Mutating a minibinder against a Thalassotalea NAD(P)H-binding protein

The starting design is a 69-residue minibinder with three strands and a helix, set against an NAD(P)H-binding protein from Thalassotalea, or possibly one domain of it.

Target sequence: MKVLIFGASGLTGNSLVEQLLDHHAVSEIHLALRKPLNAIKQNDKLHTHIVNFNHHHQLTELIESHKVDVIYCALGTTIKKAGSQAAFKAIDVDLISAIGRAAIASNHCHSFCMISALGADASSSVFYNRCKGLTEQNIIEALQQTTGKNLVICRPSLLSGHRAEFRLGEHIANVISRILPFIYTGRLAKYKPIAVSTLASAMINATLAQPHSNDTTTESKLSIIENDALHRLGQAH

Starting binder sequence: RPLLEGISLQPEPDPDDPDVTIYTLTLRLRRDSGVSPRELRRKMRRIRRGIARLARRYENTIIDVRFEV

Co-folded model of the target and the binder:
Amino acid sequence: MKVLIFGASGLTGNSLVEQLLDHHAVSEIHLALRKPLNAIKQNDKLHTHIVNFNHHHQLTELIESHKVDVIYCALGTTIKKAGSQAAFKAIDVDLISAIGRAAIASNHCHSFCMISALGADASSSVFYNRCKGLTEQNIIEALQQTTGKNLVICRPSLLSGHRAEFRLGEHIANVISRILPFIYTGRLAKYKPIAVSTLASAMINATLAQPHSNDTTTESKLSIIENDALHRLGQAH
Amino acid sequence: RPLLEGISLQPEPDPDDPDVTIYTLTLRLRRDSGVSPRELRRKMRRIRRGIARLARRYENTIIDVRFEV
């Protein structure tokens, strides 16, 4: 299979590349980048593309020209990194929606997998949750007009770096829980921190572990994977 | 209705030091929770202090705490 990754410069995106390089079903890995990566593995499977994300037609051209089977979107930012709410929305809503729409409209791509967040809700009074929900809604709407597509939306809670930093998220949750009322149902399981490597593994298992037919008459599938299910799926190799 | 509507933790590599991870911890708080502005500010300070104390236990970790109302 041929895969395309948006957001390979981030920790989750890098973990996707590392795991996909070792995956037996993967023949080509394409990276959509704004600028070259400083440290990239040399591998015959790996192909990098410098793309101007402000020009959405370049996204469509990239997706179609390489006949990719699966697209992973690990793009995301914080309001601080973006510099404003408007800049955050331009990336987390406008750009990711454009990528998702192009992936769903592609004749060759049968699976699109994206990172959303716990609490994503287009009706939320909380800006972050509303933006995540709007992006989901935009892509789900595109899916409803198709057949033979697989849309996977991952809703992780607290992301932690891989390895020893995993426990940091648990300690953060403990500090917060002592000070704020923890009334929300789902207890600690809902907020259990997830390592970027576990999330990347879950994304791969939700897309590449499933056989796909070339039969375009099959109904399109939507999978919304919440944080606790991401932990289970990411550990299931 | 609970004061805390959402939490995110987003790790990023430090562009100047590849051994350092910068975490943006964002807490999303409900405006209409019934908590007074003074009590809210007190809880926010306690969280910042608790997180700052926690971060000192990790050599290659920066935690930037943000509140959104």

All structures here are computed, and each outcome reflects a prediction about the interface, with no affinity measured.

The binder's first strand runs along a target loop, where binder L9 makes a backbone hydrogen bond with target L159. Binder L25, I47, I51 and L54 cover a largely hydrophobic stretch of the target from L168 to L180, while binder E12 and D64 form salt bridges with target K81 and K80, respectively. Each step mutates the current lead, the best design so far, and is compared with it. Mutated positions always belong to the binder.

Step 1. Three mutations come together: I to Y at position 7, P to Y at position 11 and T to M at position 61. The predicted effect is negative, and the starting design stays. Binder I7 normally nestles against target L158, I176 and Y191, and binder P11 against target L11 and L159, while position 61 makes little contact. The variant cannot be placed reliably. The tyrosines may crowd these sites, but no single mutation can be blamed.

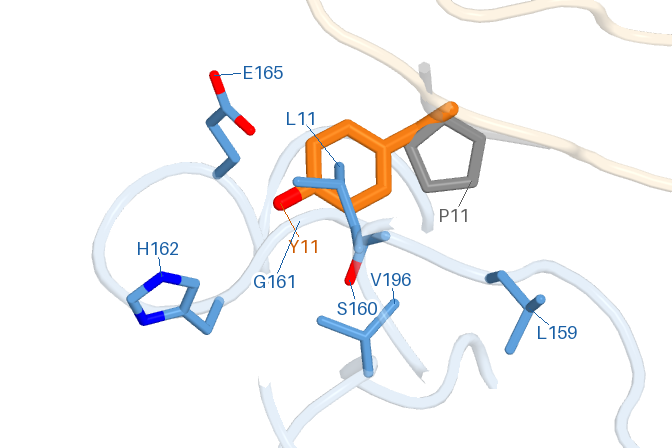
P to Y at position 11, overlaid on the earlier pose near target L11 and L159, with the old side chain gray, the new one orange and target residues blue. Only one of the repeated predictions is pictured each time, with dashes for its possible hydrogen bonds; some don't hold up in repeat predictions, and the text doesn't count them.

Step 2. L to I at position 9, with L to Y at position 54, is predicted to be deleterious and is dropped. Both leucines touch target I172, and binder L9 also pairs with the target backbone. Branching close to that backbone, or a larger polar ring on the binder's helix, could spoil the fit, though the model is too uncertain to show how.

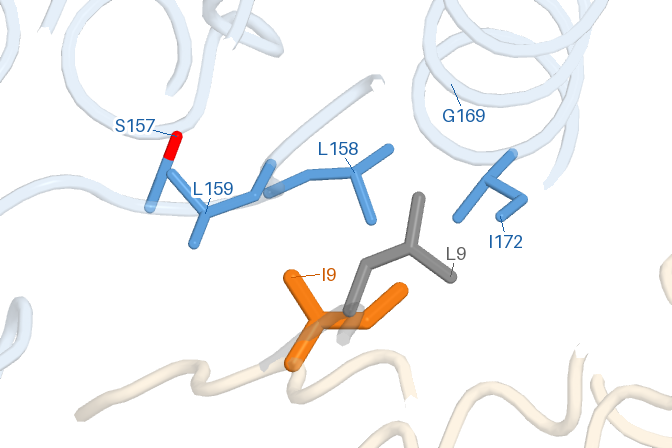
L to I at position 9, with target L158, L159 and I172.

Step 3. I to M at position 51, in the helix, is predicted to be neutral, so the current lead stands. Methionine keeps the contacts with target I172 and V175 and reaches I176, while binder I7 loses touch with that same residue. The flexible chain seems to redistribute the hydrophobic packing without a net gain.

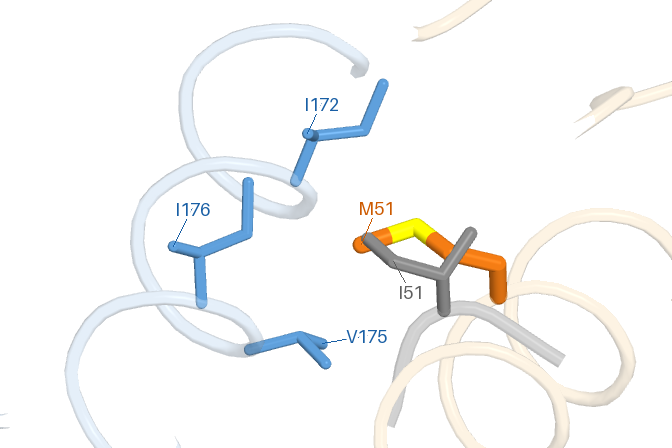
I to M at position 51, with target I172, V175 and I176.

Step 4. With E to L at position 5 and I to Y at position 51, the design is expected to be a weaker binder and is set aside. In the current lead, binder E5 lies against target V126 and binder I51 against target I172 and V175. No dependable arrangement emerges for the variant. Tyrosine may suit that aliphatic patch poorly, but the mutation at position 5 could also be responsible.

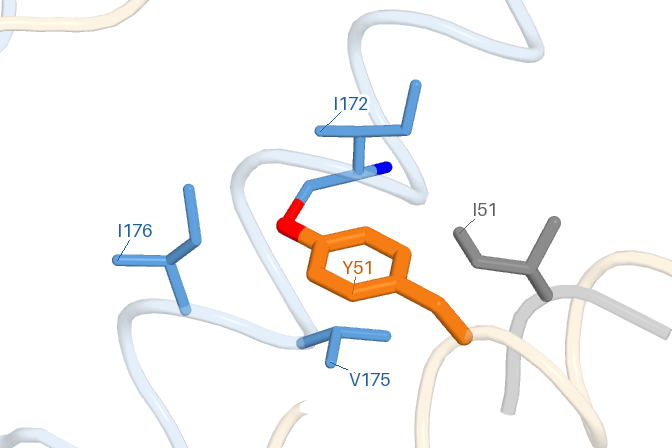
I to Y at position 51, with target I172, V175 and I176.

Step 5. P to K at position 2 ranks about the same and is not kept. The proline, in the binder's N-terminal loop, rests on target I183, whereas lysine only grazes target T185. The proline's contact therefore appears dispensable in this design.

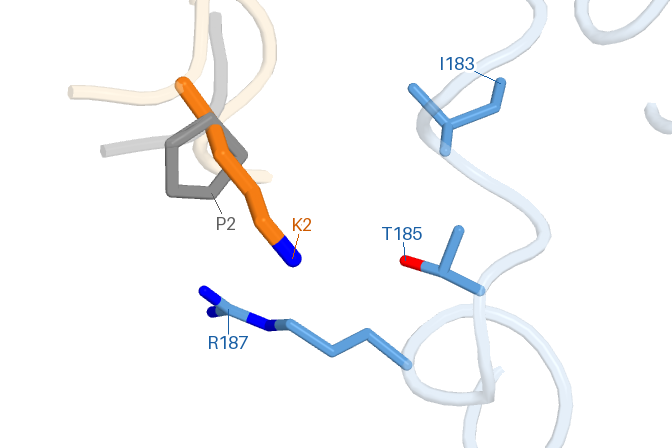
P to K at position 2, with target I183, T185 and R187.

Step 6. K to Q at position 43 is predicted to be strongly beneficial, and this variant becomes the current lead. The lysine, on the binder's helix, touches target I179 and L180 and hydrogen-bonds to the I179 backbone. Glutamine retains only the L180 contact. Elsewhere, binder L3 gains a backbone hydrogen bond with target Y184 and binder P2 meets target Y184 and T185, although binder L4 leaves target L180 and binder I7 and L25 leave target I176. A shorter, uncharged side chain may sit more comfortably on this hydrophobic surface and let the N-terminal loop settle.

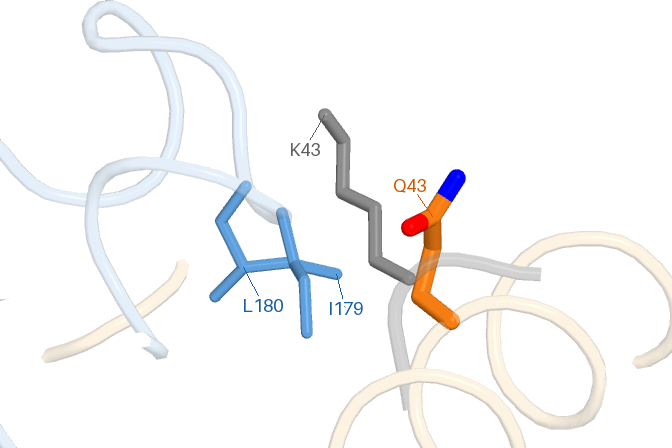
K to Q at position 43, with target I179 and L180.

Step 7. L to F at position 4, together with Y to H at position 23, ranks far lower, and the current lead is retained. Binder L4 now shares a backbone hydrogen bond with target Y184, while binder Y23, on the second strand, hydrogen-bonds to target E165 and the G161 backbone. Histidine may be too short to do the same, but the pose is unresolved and the two mutations cannot be separated.

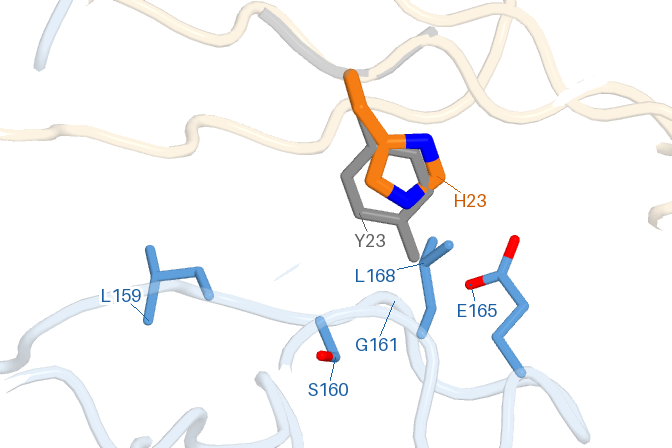
Y to H at position 23, overlaid on the earlier pose near target G161, E165 and L168.

Step 8. The variant with I to L at position 47 and T to R at position 61 is predicted to bind more tightly, and both mutations carry forward. On the helix, leucine keeps the contacts with target I179 and L180 and adds I176. On the third strand, arginine replaces threonine's hydrogen bond to target E165 with a salt bridge. Fuller hydrophobic packing and charge pairing are both plausible contributors.

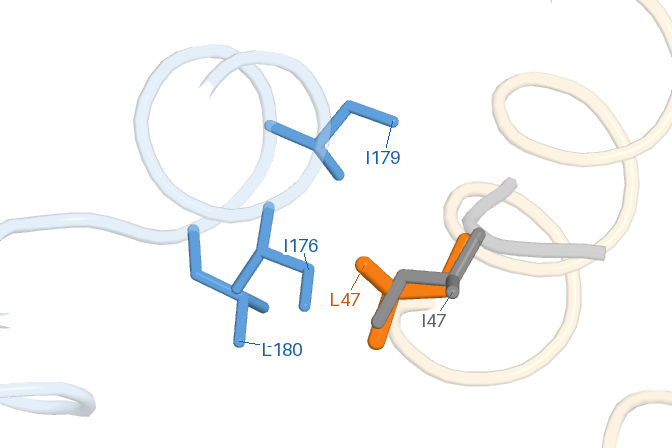
I to L at position 47, with target I176, I179 and L180.

Step 9. Next come E to K at position 5 and E to R at position 39. The predicted effect is strongly negative, so neither is kept. Binder E5 contacts target V126, and binder E39 hydrogen-bonds from the helix to target Y184. Both charges are reversed, and arginine cannot accept a hydrogen bond as glutamate does. With no trustworthy model of the complex, the cause stays open.

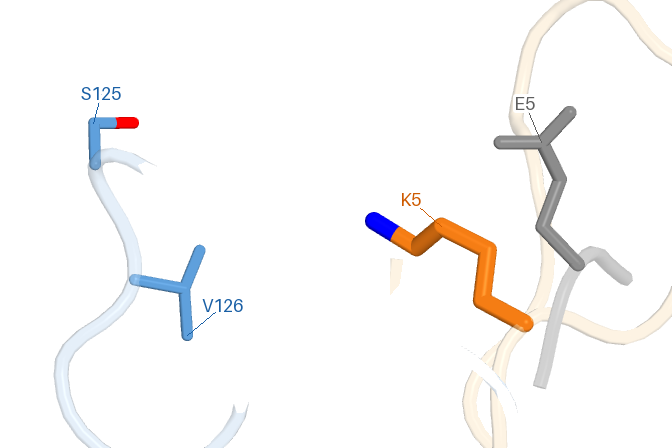
E to K at position 5, with target S125 and V126.

Step 10. I to A at position 51 is expected to give a much weaker binder and is discarded. Isoleucine meets target I172 and V175, but alanine only brushes V175. Binder P2 and L3 also lose their hold on target Y184, despite new contacts with target F182 and I183. Since methionine is tolerated here, the position seems to need enough nonpolar bulk to reach the target helix.

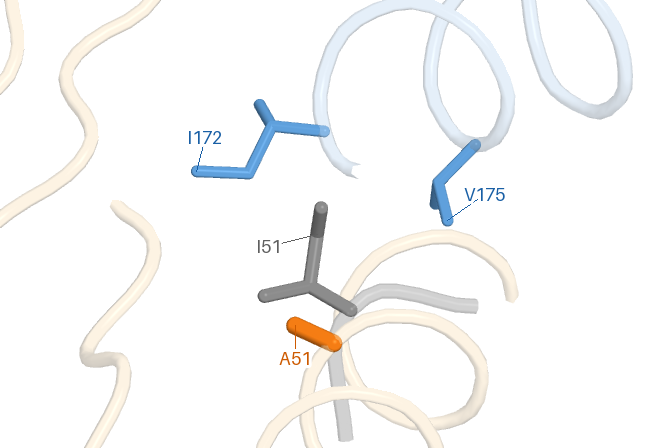
I to A at position 51, with target I172 and V175.

Step 11. R to M at position 61 ranks lower, so arginine stays. Methionine gives up the salt bridge with target E165 and leans on target L168 instead. Binder P2, L27 and L47 also lose contacts with target Y184, I176 and L180, respectively. Either the missing charge pair or this wider loosening could account for the decline.

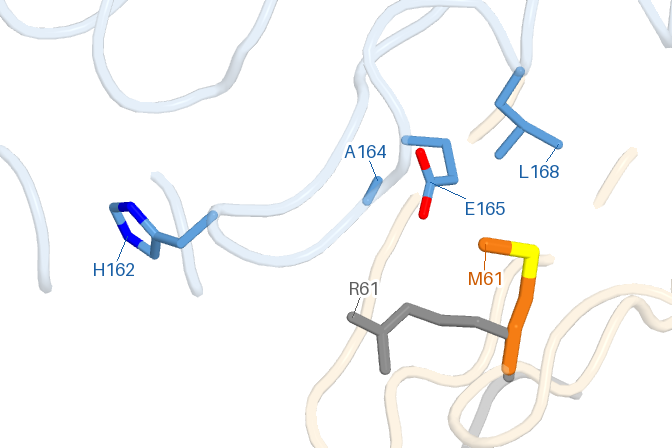
R to M at position 61, with target E165 and L168.

Step 12. This step combines E to R at position 5, E to A at position 12 and L to Q at position 25. The variant is predicted to bind far more weakly and is rejected. Besides reversing the charge beside target V126, it removes the acid that pairs with target K81 and puts a polar group where leucine meets target I172. Any of these could matter, and the variant's placement is too doubtful to tell.

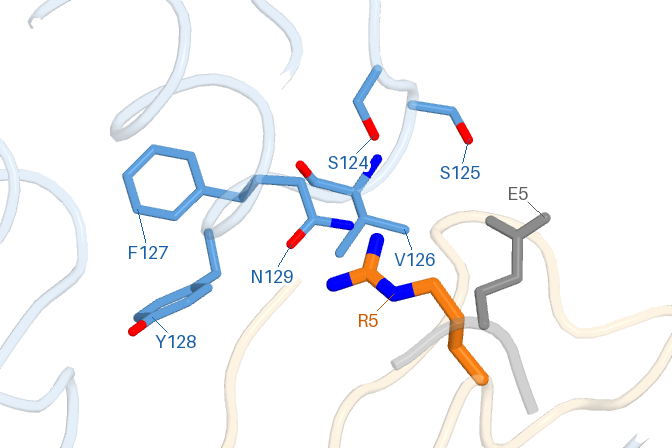
E to R at position 5, overlaid on the earlier pose near target S125, V126 and Y128.

Step 13. E to F at position 68 is predicted to be strongly deleterious, leaving the current lead in place. The glutamate, near the end of the third strand, lies against target I79. Phenylalanine might seem a natural partner for isoleucine, yet the variant finds no convincing binding mode. The known contact does not explain so large an effect.

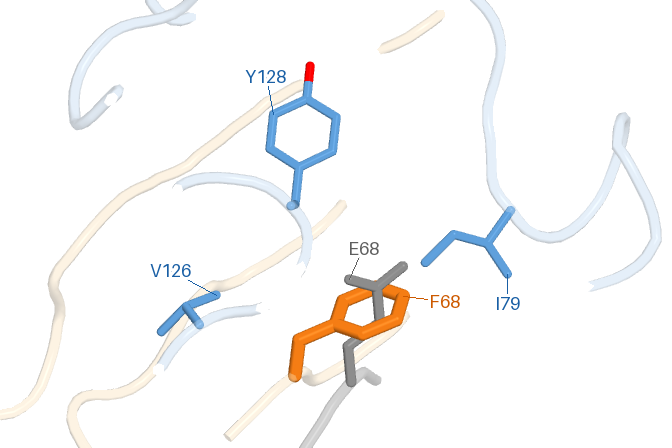
E to F at position 68, with target I79, V126 and Y128.

Step 14. With P to S at position 11, T to F at position 21 and E to L at position 68, the design ranks far lower and is not carried forward. Binder P11 fits against target L11, L159 and G161, whereas binder T21 hardly reaches the target. Serine gives up proline's rigid nonpolar ring, and position 68 again loses its acid beside target I79. The complex is poorly defined, so these remain only candidate causes.

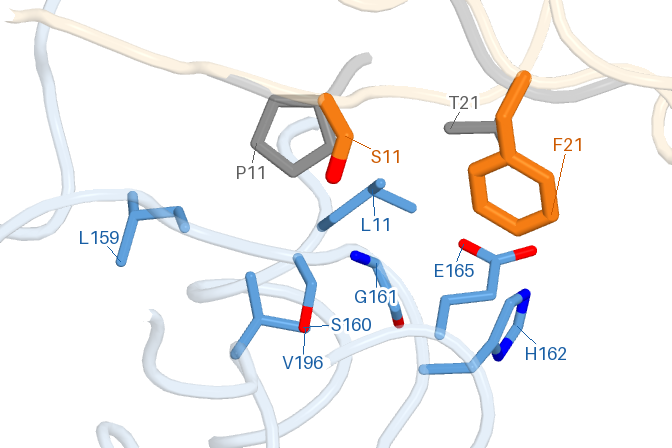
P to S at position 11 and T to F at position 21, overlaid on the earlier pose near target L11, L159 and H162.

Step 15. I to M at position 51, R to T at position 61 and R to M at position 66 together are predicted to be beneficial, giving a new current lead. Binder M51 adds target I176 to its contacts, and binder T61 touches target L168 in place of the E165 salt bridge, which is evidently not essential. Binder M66 still meets target K80, now without a positive charge that might repel it. The N-terminal loop shifts too, with binder L3 gaining a backbone hydrogen bond to target I183. Methionine at position 51 is neutral alone in step 3, on a different background, and the gain belongs to the combination.

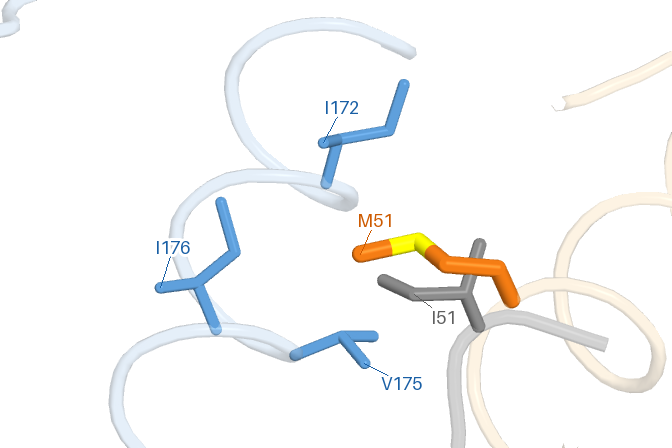
I to M at position 51, with target I172, V175 and I176.

Step 16. P to I at position 2, paired with P to E at position 11, is expected to make a far weaker binder, and both prolines stay. Binder P2 lies against target T185 and G186, while the mutation at position 11 brings a charge to the nonpolar site formed by target L11 and L159. Step 5 suggests that position 2 has some tolerance, making the glutamate the likelier cause, though there is no reliable structure to check.

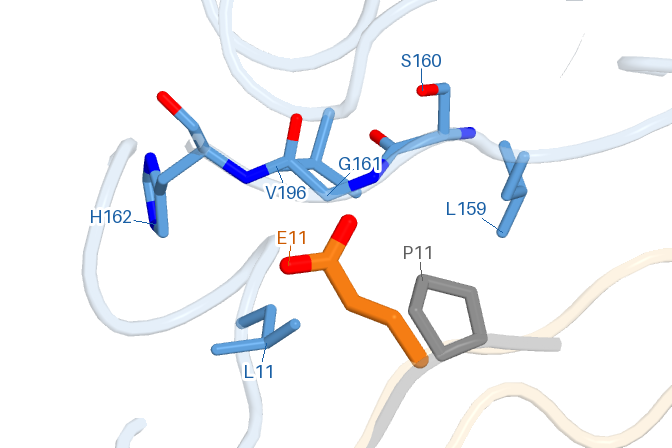
P to E at position 11, overlaid on the earlier pose near target L11, L159 and G161.

Step 17. For L to Y at position 25, the predicted effect is strongly negative, and leucine is retained. Tyrosine touches the same target residues, I172 and I176, so the local contacts do not explain the drop. Farther away, binder L3 loses its backbone hydrogen bond with target I183 as the N-terminal contacts rearrange. The larger ring may disturb how the whole binder sits.

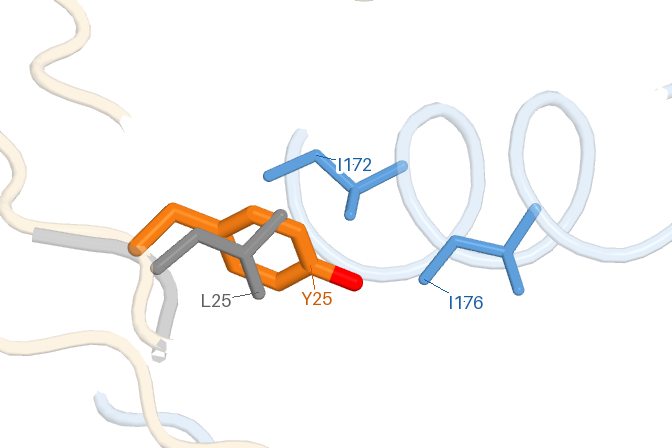
L to Y at position 25, with target I172 and I176.

The best design overall is the one from step 15, which ranks far higher than the start and has a confidently predicted interface. It carries K to Q at position 43, I to L at position 47, I to M at position 51 and R to M at position 66.

Final binder sequence: RPLLEGISLQPEPDPDDPDVTIYTLTLRLRRDSGVSPRELRRQMRRLRRGMARLARRYENTIIDVMFEV

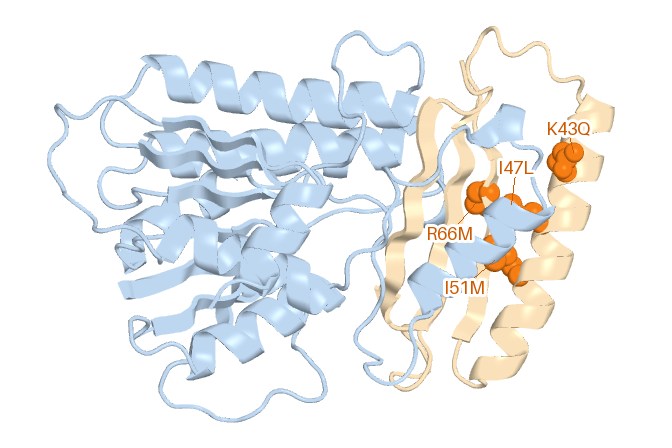
The whole final complex, with the target pale blue, the binder pale orange and the side chains that differ from the start as orange spheres.

The predictions favor aliphatic side chains over the target's hydrophobic stretch from L168 to L180: leucine at binder positions 25, 47 and 54, and methionine or isoleucine at 51. Alanine at 51 and tyrosine at 25 are each strongly disfavored. Nearby, uncharged glutamine in place of lysine at 43 gives the clearest gain from a single mutation.

Around this core, the favored design pairs binder L9 with the backbone of target L159, and binder L3 and L4 with the backbone around target Y184. It keeps binder I7, P11 and Y23 along the target loop from L158 to G161, and binder E5 and E39 beside target V126 and Y184, although these are only ever mutated in combinations. Facing target K80 and K81, it has acids at binder positions 64 and 12 and an uncharged residue at 66, with arginine at 61 optional. Finally, the predictions favor keeping glutamate at 68 and avoiding added aromatic bulk at the interface, since every variant that introduces tyrosine or phenylalanine ranks lower.